Designing a minibinder for a tyrosine-type recombinase/integrase from Enterobacteriaceae

Target sequence: MLTDTKLKHLKAREKNYKIADRDGLYVLVTPAGSVTFRYDYRINNRRETLTIGRYGSEGINLVEARGKLAEAKKLITARISPAIKKQEIRKVLSFREYEKHWRKTWNVAESTKALRLSIMDKEVLPYFGKRTLKEISPTDLRILCEEIRDRGAPSTALNVRHLVSKVFEFAIDRGVEVDNPALRVKAKSIATFKPKGRALSEREIGVFFNALA

Starting binder sequence: SSEEDEEIKEDPRALLADLESGKLKDATEKEMERVFMILLYRLGVALMSENDEMVEVVYRAIDLVAAQLKKLKEQ

Co-folded model of the target and the binder:
Amino acid sequence: MLTDTKLKHLKAREKNYKIADRDGLYVLVTPAGSVTFRYDYRINNRRETLTIGRYGSEGINLVEARGKLAEAKKLITARISPAIKKQEIRKVLSFREYEKHWRKTWNVAESTKALRLSIMDKEVLPYFGKRTLKEISPTDLRILCEEIRDRGAPSTALNVRHLVSKVFEFAIDRGVEVDNPALRVKAKSIATFKPKGRALSEREIGVFFNALA
Amino acid sequence: SSEEDEEIKEDPRALLADLESGKLKDATEKEMERVFMILLYRLGVALMSENDEMVEVVYRAIDLVAAQLKKLKEQ
């Protein structure tokens, strides 16, 4: 049976090891010194492991872990896999939530930030924000981009494709199992520019300068 | 004087290098507006080409030009 004092004094070993608490709760201690609360169970003739949380100041304490175990056991009694439910919640996060997390990683100048925010808030989030990533198809992206192009904003349309692609790349890098819809929407099919040509229209320039304000 | 004859580069990497080095620090508002227009066009080309690296180069250059234009317009 674990105590907070015992958890605080656990030492890493050369191999992973486990220490049991009660009711099937245990901790896994890694060679790197990570201490993680886990619970092994059977459901629908499968063996599954729930990772409840990491012990520590950035994680949870023993009391919190025991509470989360009790909640997980209620799901198991109802024949709902807590491990699968946790995974599904992560998969169904909306485009708005992933874009919100992605924008926190930006290391860009203020004008680029302002332009991205203007495009995202005005052209993308009203259409895609409440959808899950799986609900956004290549056709949906192409239609949005073509509508923006047809309003006279081909550079903005290409930027929309680019920004949506980056949100999906961000999610995929973090383990979300989705396809990036931009890979099936060629940029040249939306708009083309000659290698050397005229400046953008006064309207397109105005969109950019409004984003800087 | 031949100061008006200075050629403005159209390659985004070359423009960024000039902006970062301070070579264009004394450019007029009109000259900086021309650089800005070149970069907006090059942004479209980079986006069309799906060249993510070049898109970032162009945005970086635009940031420097926008900051300088803001300073020039406030005078």
């Amino acid at each position: 049976m674990l105590t907070d004092t015992k958890l605080k004094h656990l030492k890493a070993r050369e191999k992973n090891y486990k220490i049991a608490d009660r009711d099937g709760l245990y901790v896994l201690v890694t060679p790197a010194g990570s201490v993680t609360f886990r619970y092994d169970y059977r459901i629908n003739n499968r063996r599954e492991t729930l990772t409840i949380g990491r012990y520590g100041s950035e994680g949870i304490n023993l009391v919190e872990a025991r509470g989360k175990l009790a909640e997980a056991k209620k799901l198991i009694t109802a024949r709902i896999s807590p491990a699968i439910k946790k995974q599904e919640i992560r998969k169904v996060l909306s485009f708005r939530e992933y874009e919100k997390h992605w924008r926190k990683t930006w290391n860009v100048a203020e004008s680029t930030k302002a332009l991205r925010l203007s495009i995202m808030d005005k052209e993308v989030l009203p259409y895609f924000g409440k959808r899950t990533l799986k609900e956004i198809s290549p056709t949906d992206l192409r239609i949005l981009c073509e509508e923006i192009r047809d309003r006279g904003a081909p550079s903005t349309a290409l930027n929309v494709r680019h920004l949506v692609s980056k949100v999906f790349e961000f999610a995929i890098d973090r383990g979300v199992e989705v396809d990036n819809p931009a890979l099936r929407v060629k940029a040249k099919s939306i708009a083309t520019f000659k290698p050397k040509g005229r400046a953008l229209s006064e309207r397109e320039i105005g969109v950019f300068f409004n984003a800087l304000a | 004087s031949s100061e008006e004859d200075e050629e403005i580069k159209e390659d985004p990497r070359a423009l960024l290098a000039d902006l970062e080095s301070g070579k264009l620090k004394d450019a007029t508002e009109k000259e900086m507006e021309r650089v800005f227009m070149i970069l907006l066009y090059r942004l479209g080309v980079a986006l069309m080409s799906e060249n993510d690296e070049m898109v970032e180069v162009v945005y970086r250059a635009i940031d420097l030009v926008a900051a300088q234009l803001k300073k020039l317009k406030e005078q």

All structures and outcomes here are computed predictions, untested by experiment.

1. Binder R42 hydrogen-bonds to the target's P195 backbone, E50 to its A187 backbone and Y59 to its N159. E50 also forms a salt bridge with target R161, while Y59 lies against target T112 and L115. Do R42->I, E50->Q and Y59->M push predicted affinity up or down? Result: Far down, so the starting design remains the current lead. The variant cannot be placed reliably. Losing several polar links at once may be responsible.

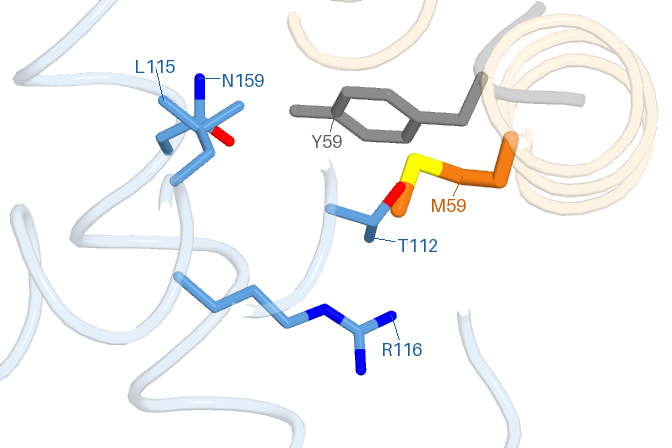
Y59->M near target T112, L115, R116 and N159, with the old side chain gray, the new one orange and target residues blue. Only one of the repeated predictions is pictured each time, with dashes for its possible hydrogen bonds; the description keeps to bonds found in a majority of the models.

2. In binder helix 2, F36 rests on target F208 and F209, and M48 on target K188, T192 and F193. L43 and V45 only graze the target. With F36->I, L43->F, V45->A and M48->Q, is the predicted binder stronger or weaker than the current lead? Result: Much weaker, and it is dropped. No dependable binding position emerges. Shrinking F36 and making M48 polar could weaken two hydrophobic contacts, though neither mutation is tested alone.

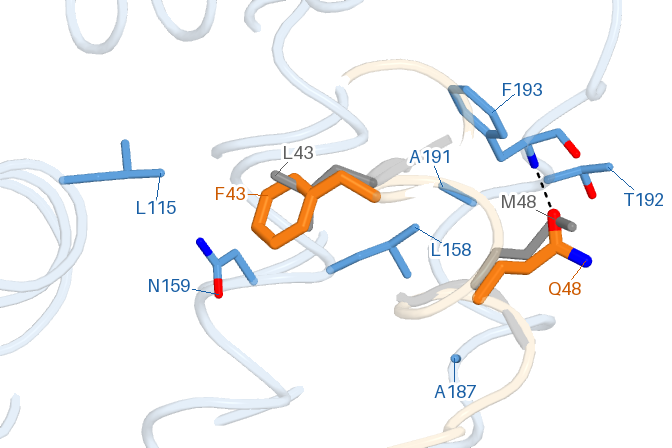
M48->Q and L43->F near target L158, N159, T192 and F193.

3. In binder helix 3, E56 pairs with target R116, D63 hydrogen-bonds to target A109, S111 and T112, and A66 brushes target S111 and L212. Should E56->R, D63->T and A66->V leave predicted binding intact, or change it? Result: Change it, greatly for the worse, so the current lead stands. The variant's placement is uncertain. Arginine may repel R116, and threonine probably cannot reproduce aspartate's hydrogen bonds.

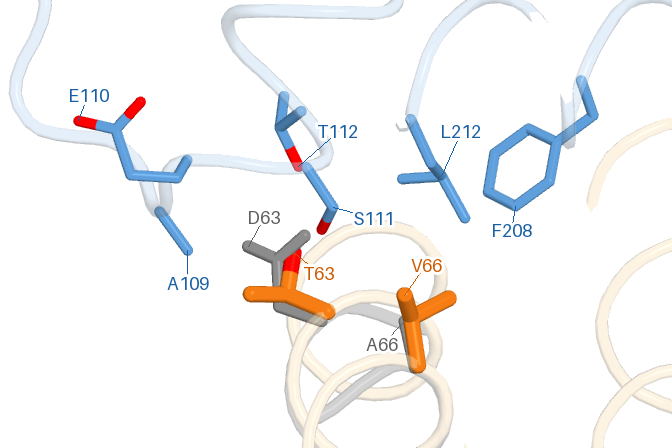
D63->T and A66->V, overlaid on the earlier pose, near target A109, S111, T112 and L212.

4. Binder L47, in helix 2, sits against target L158, N159 and H162. Does L47->F raise or lower predicted affinity? Result: It raises it, and this variant becomes the current lead. F47 keeps the same partners, suggesting room for a larger hydrophobic group. Binder L43 gains contact with target F208 while I62 loses it, and the hydrogen bonds from binder Y59 to target N159 and binder D63 to target A109 disappear. These mixed changes do not clearly explain the gain.

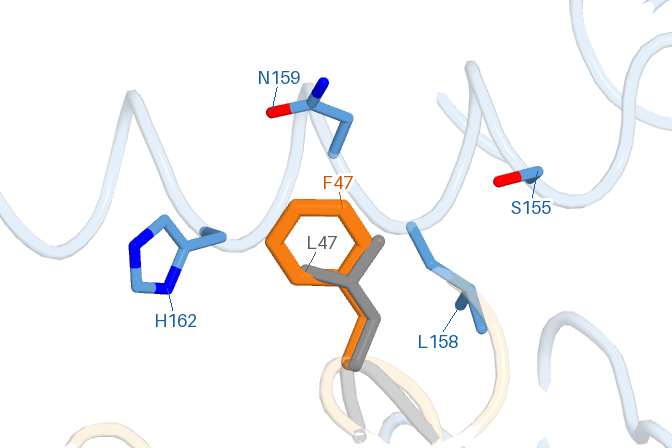
L47->F beside target S155, L158, N159 and H162.

5. In binder helix 2, G44 lightly touches target S155, L158 and F193, and S49 has no lasting contact. Which better describes the G44->N, S49->E variant: a stronger predicted binder, or a weaker one? Result: A stronger one, and both mutations are carried forward. N44 hydrogen-bonds to target S155 and nestles against F193, whereas E49 merely skims target P195. Binder D63 also regains its bond to target A109. Asparagine filling space left by glycine is the likelier cause, although the mutations are not separated.

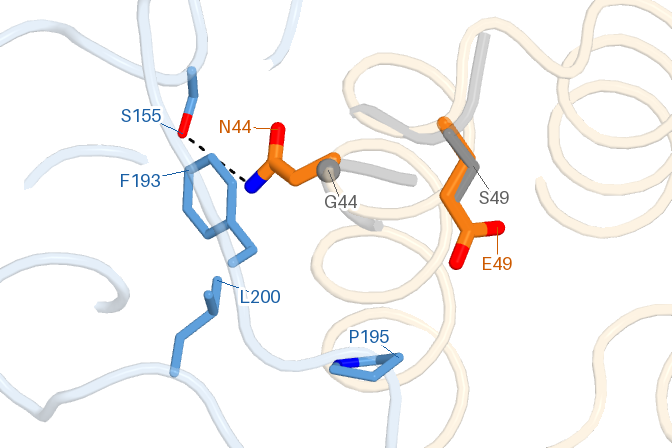
G44->N and S49->E near target S155, F193 and P195.

6. Binder F36 and L40 both lean on target F208, Y41 contacts target F193 and hydrogen-bonds to the K194 backbone, and loop residue E10 grazes target G197. Would you expect E10->V, F36->K, L40->Y and Y41->F to preserve predicted binding, or alter it? Result: Alter it, for the worse, and the variant is set aside. The binder shifts: K36 and Y40 lose hold of the target, F41 meets target P195, and V10 brushes target F209. Lysine probably suits the aromatic patch poorly, and phenylalanine lacks tyrosine's hydrogen-bonding hydroxyl.

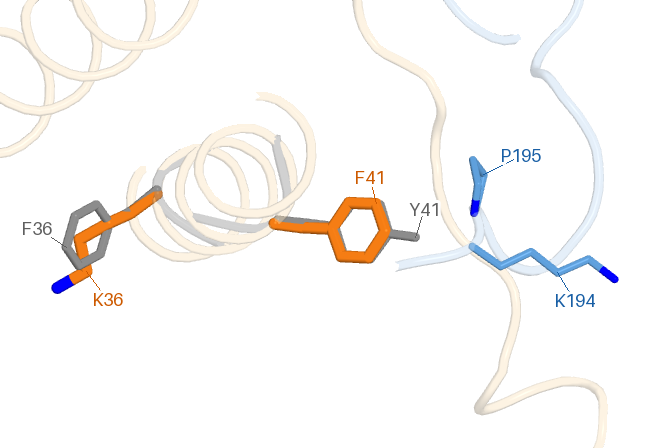
Y41->F and F36->K near target K194 and P195, with the old binder overlaid on the new pose.

7. Binder E10 is just within reach of target G197, F36 covers target F208 and F209, and E56 forms a salt bridge with target R116. In your view, do E10->A, F36->W and E56->A move predicted affinity up or down? Result: Sharply down, and none is kept. No trustworthy pose is found. Tryptophan may be too bulky for this patch, and alanine cannot pair with R116, but the effects cannot be disentangled.

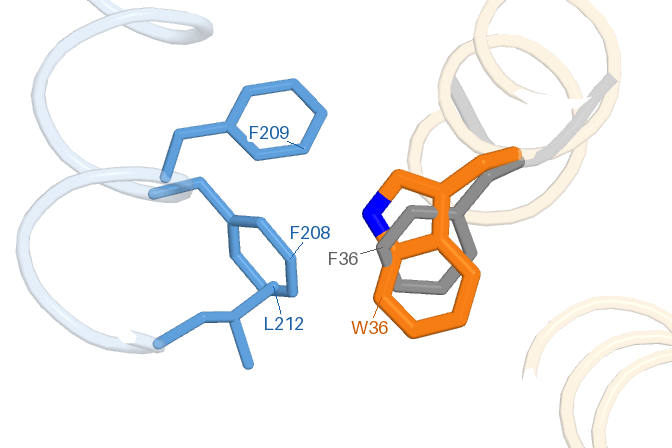
F36->W, overlaid on the earlier pose, beside target F208, F209 and L212.

8. Binder D52, in helix 3, forms a salt bridge with target K166 but also lies near the like-charged target E169. Is the D52->A variant predicted to bind more strongly or more weakly than the current lead? Result: More weakly, so D52 stays. A52 only brushes target H162. Binder Y41 loses contact with target F193 and R42 its bond to target P195, although L40 gains target L200. The salt bridge seems to outweigh any repulsion from E169.

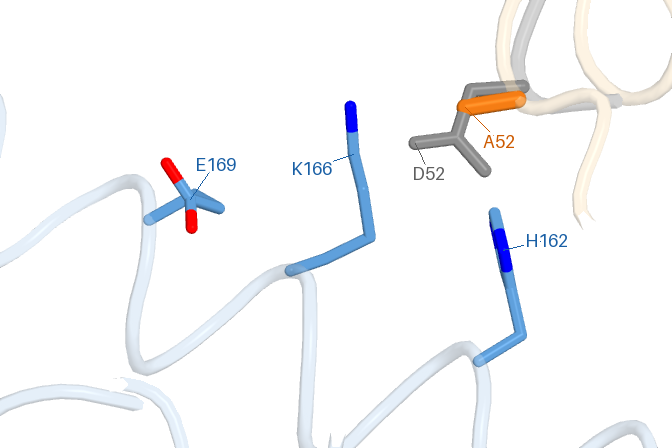
D52->A near target H162, K166 and E169.

9. In binder helix 2, M37 touches target I205 and E31 makes no regular contact. Y59, in helix 3, now rests against target T112 and R116. Should E31->Q, M37->K and Y59->E leave predicted binding as it is, or change it? Result: Change it, for the better, and all three enter the current lead. E59 keeps target T112 and adds a salt bridge to R116, while Q31 and K37 make no consistent contact here. The charge pair is a plausible, though unisolated, source of the gain.

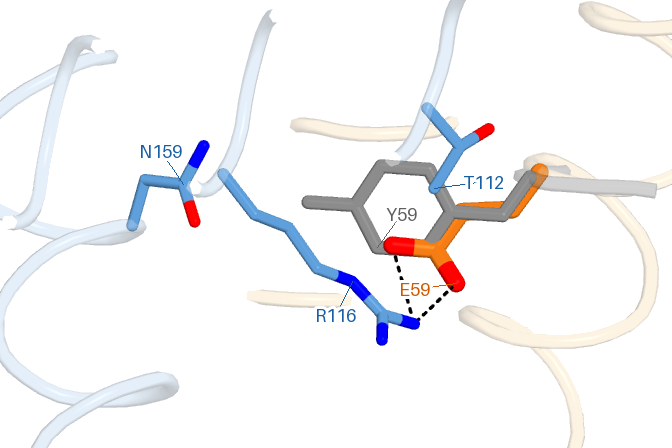
Y59->E near target T112, R116 and N159.

10. Binder F47 lies against target L158, N159 and H162, while D5, V35 and V65 have no stable partners on the target. Do D5->L, V35->I, F47->L and V65->A send predicted affinity up or down? Result: Up, and this variant takes over as the current lead. The restored L47 meets the same three residues, the other new side chains stay off the interface, and binder Y41 loses contact with target R198. The contacts do not account for the improvement. Because phenylalanine helped by itself in variant 4, leucine cannot simply be credited.

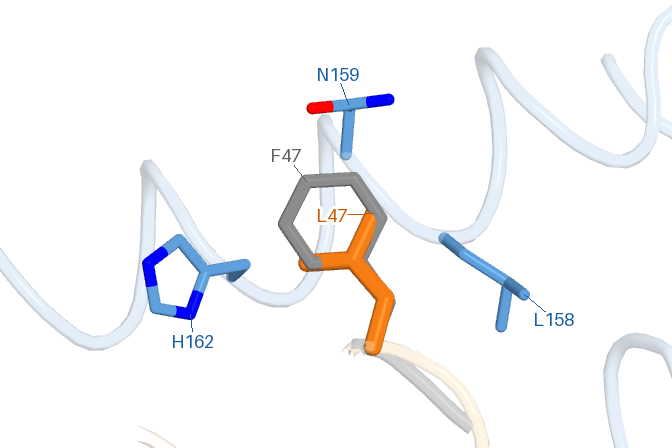
F47->L beside target L158, N159 and H162.

11. Binder A66, in helix 3, makes only glancing contact with target S111 and L212. Does A66->Y give a stronger predicted binder, or a weaker one? Result: Neither; it binds about equally in the prediction, and A66 is retained. Y66 settles against target S111, F209 and L212. A large ring evidently fits, but the added contact brings no clear benefit.

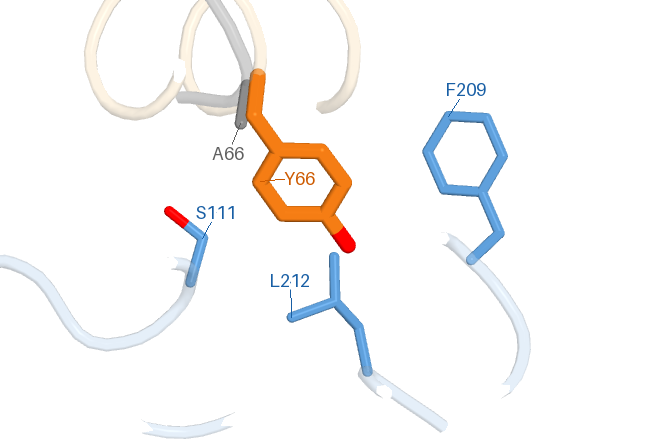
A66->Y beside target S111, F209 and L212.

12. Binder L40 contacts target L200 and F208, Y41 holds target F193 and K194, E59 pairs with target R116, and D63 hydrogen-bonds to target A109, S111 and T112. Will predicted binding come through L40->H, Y41->L, E59->F and D63->F unchanged? Result: No, it becomes far worse, and the current lead is kept. H40 disengages and L41 just reaches target G197. F59 lies on target T112 and L115, and F63 on target A109 and S111, without the former polar links. Binder E56 picks up the bridge to R116, which apparently cannot offset these losses.

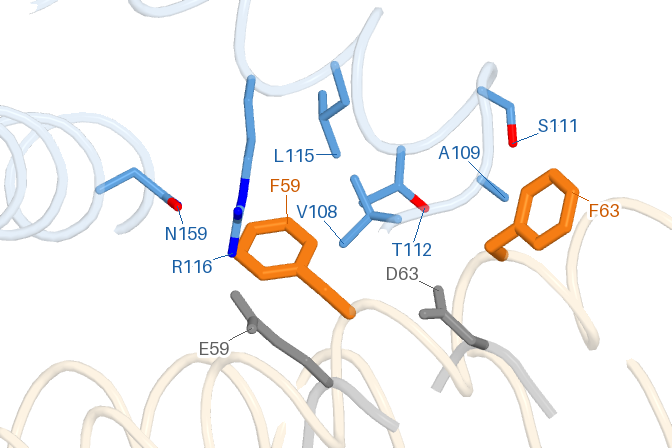
D63->F and E59->F near target A109, S111, T112, L115 and R116.

13. In binder helix 2, F36 covers target F208, F209 and L212, L47 meets target L158, N159 and H162, and M48 meets target K188, T192 and F193. Which way do F36->L, L47->V and M48->I push predicted affinity? Result: Far down, and the variant is discarded. It has no convincing position on the target. All three replacements are hydrophobic, so shape probably matters: they have less reach, and valine and isoleucine branch close to the backbone, which helices favor less.

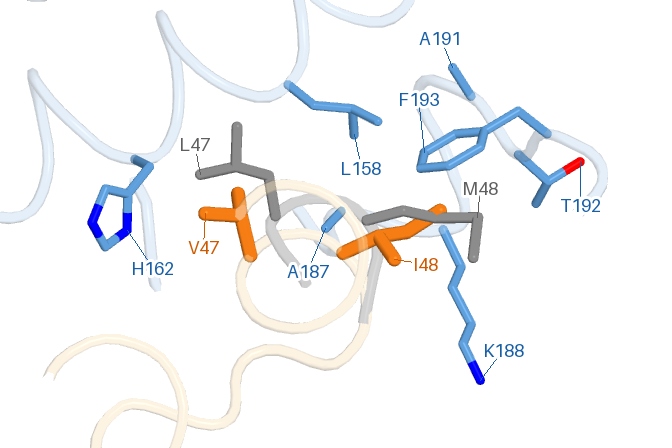
M48->I and L47->V near target L158, H162, K188, T192 and F193.

14. Binder L40 sits against target L200 and F208, N44 engages target S155 and F193, and V55 touches target H162. Is the L40->H, N44->D, V55->K variant stronger or weaker than the current lead in the prediction? Result: Far weaker, so it goes no further. H40 keeps only target F208, while D44 retains the S155 hydrogen bond and F193 contact. K55 hydrogen-bonds to target H162 but approaches the positive R116, and binder E59 and D63 each lose a link to target T112. Charge repulsion and poorer hydrophobic packing may both contribute.

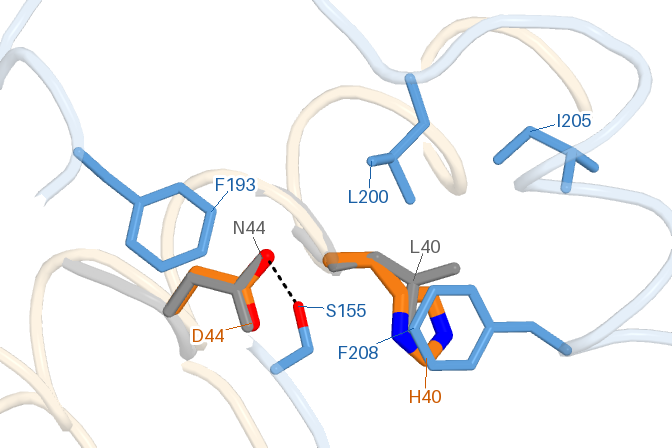
N44->D and L40->H near target S155, F193, L200 and F208.

15. Neither binder A14, in helix 1, nor L24, in a loop, has a persistent contact with the target. Should A14->K and L24->F leave predicted binding intact, or change it? Result: Leave it essentially intact, and the current lead is not replaced. K14 and F24 also stay clear of the target, which probably explains their lack of effect.

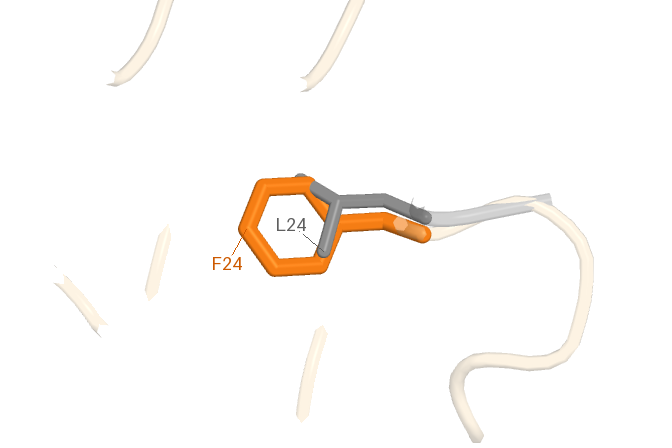
L24->F, with the old binder overlaid on the new pose and no target residue near enough to draw.

The best design is variant 10, with a confidently modelled interface and far better predicted binding than the start. It carries D5->L, E31->Q, V35->I, M37->K, G44->N, S49->E, Y59->E and V65->A.

Final binder sequence: SSEELEEIKEDPRALLADLESGKLKDATEKQMERIFKILLYRLNVALMEENDEMVEVVERAIDLAAAQLKKLKEQ

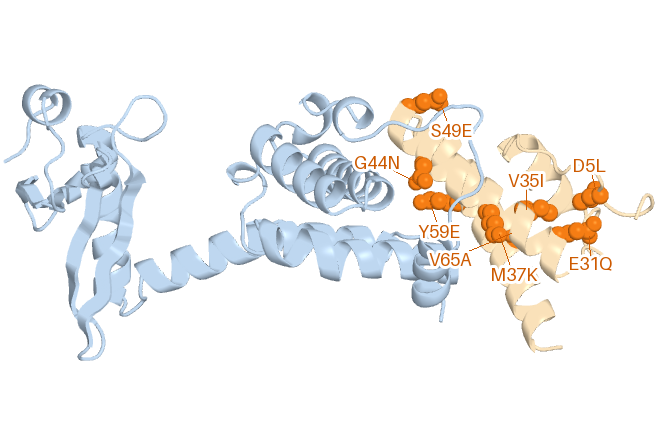
The whole final complex, with the target pale blue, the binder pale orange and side chains that differ from the start as orange spheres.

The predictions favor a hydrophobic face on binder helix 2: phenylalanine at 36 and leucine at 40 against the target's F208 patch, leucine or phenylalanine at 47 against target L158 and H162, and methionine at 48 against target F193. In helix 3, V55 and I62 add contacts with target H162 and F208. Among these, the favored polar links run from binder Y41 and R42 to the target's K194 and P195 backbone, and from binder N44 to target S155. Acidic side chains suit binder positions 50, 52 and 59, facing target R161, K166 and R116, and position 63, which hydrogen-bonds to target A109, S111 and T112.

The predictions argue against removing D52, placing positive charge near target R116, trading D63's hydrogen bonds for bulk, or making the hydrophobic anchors smaller or more polar. Of these warnings, only the first rests on a single mutation; the others are inferred from combinations.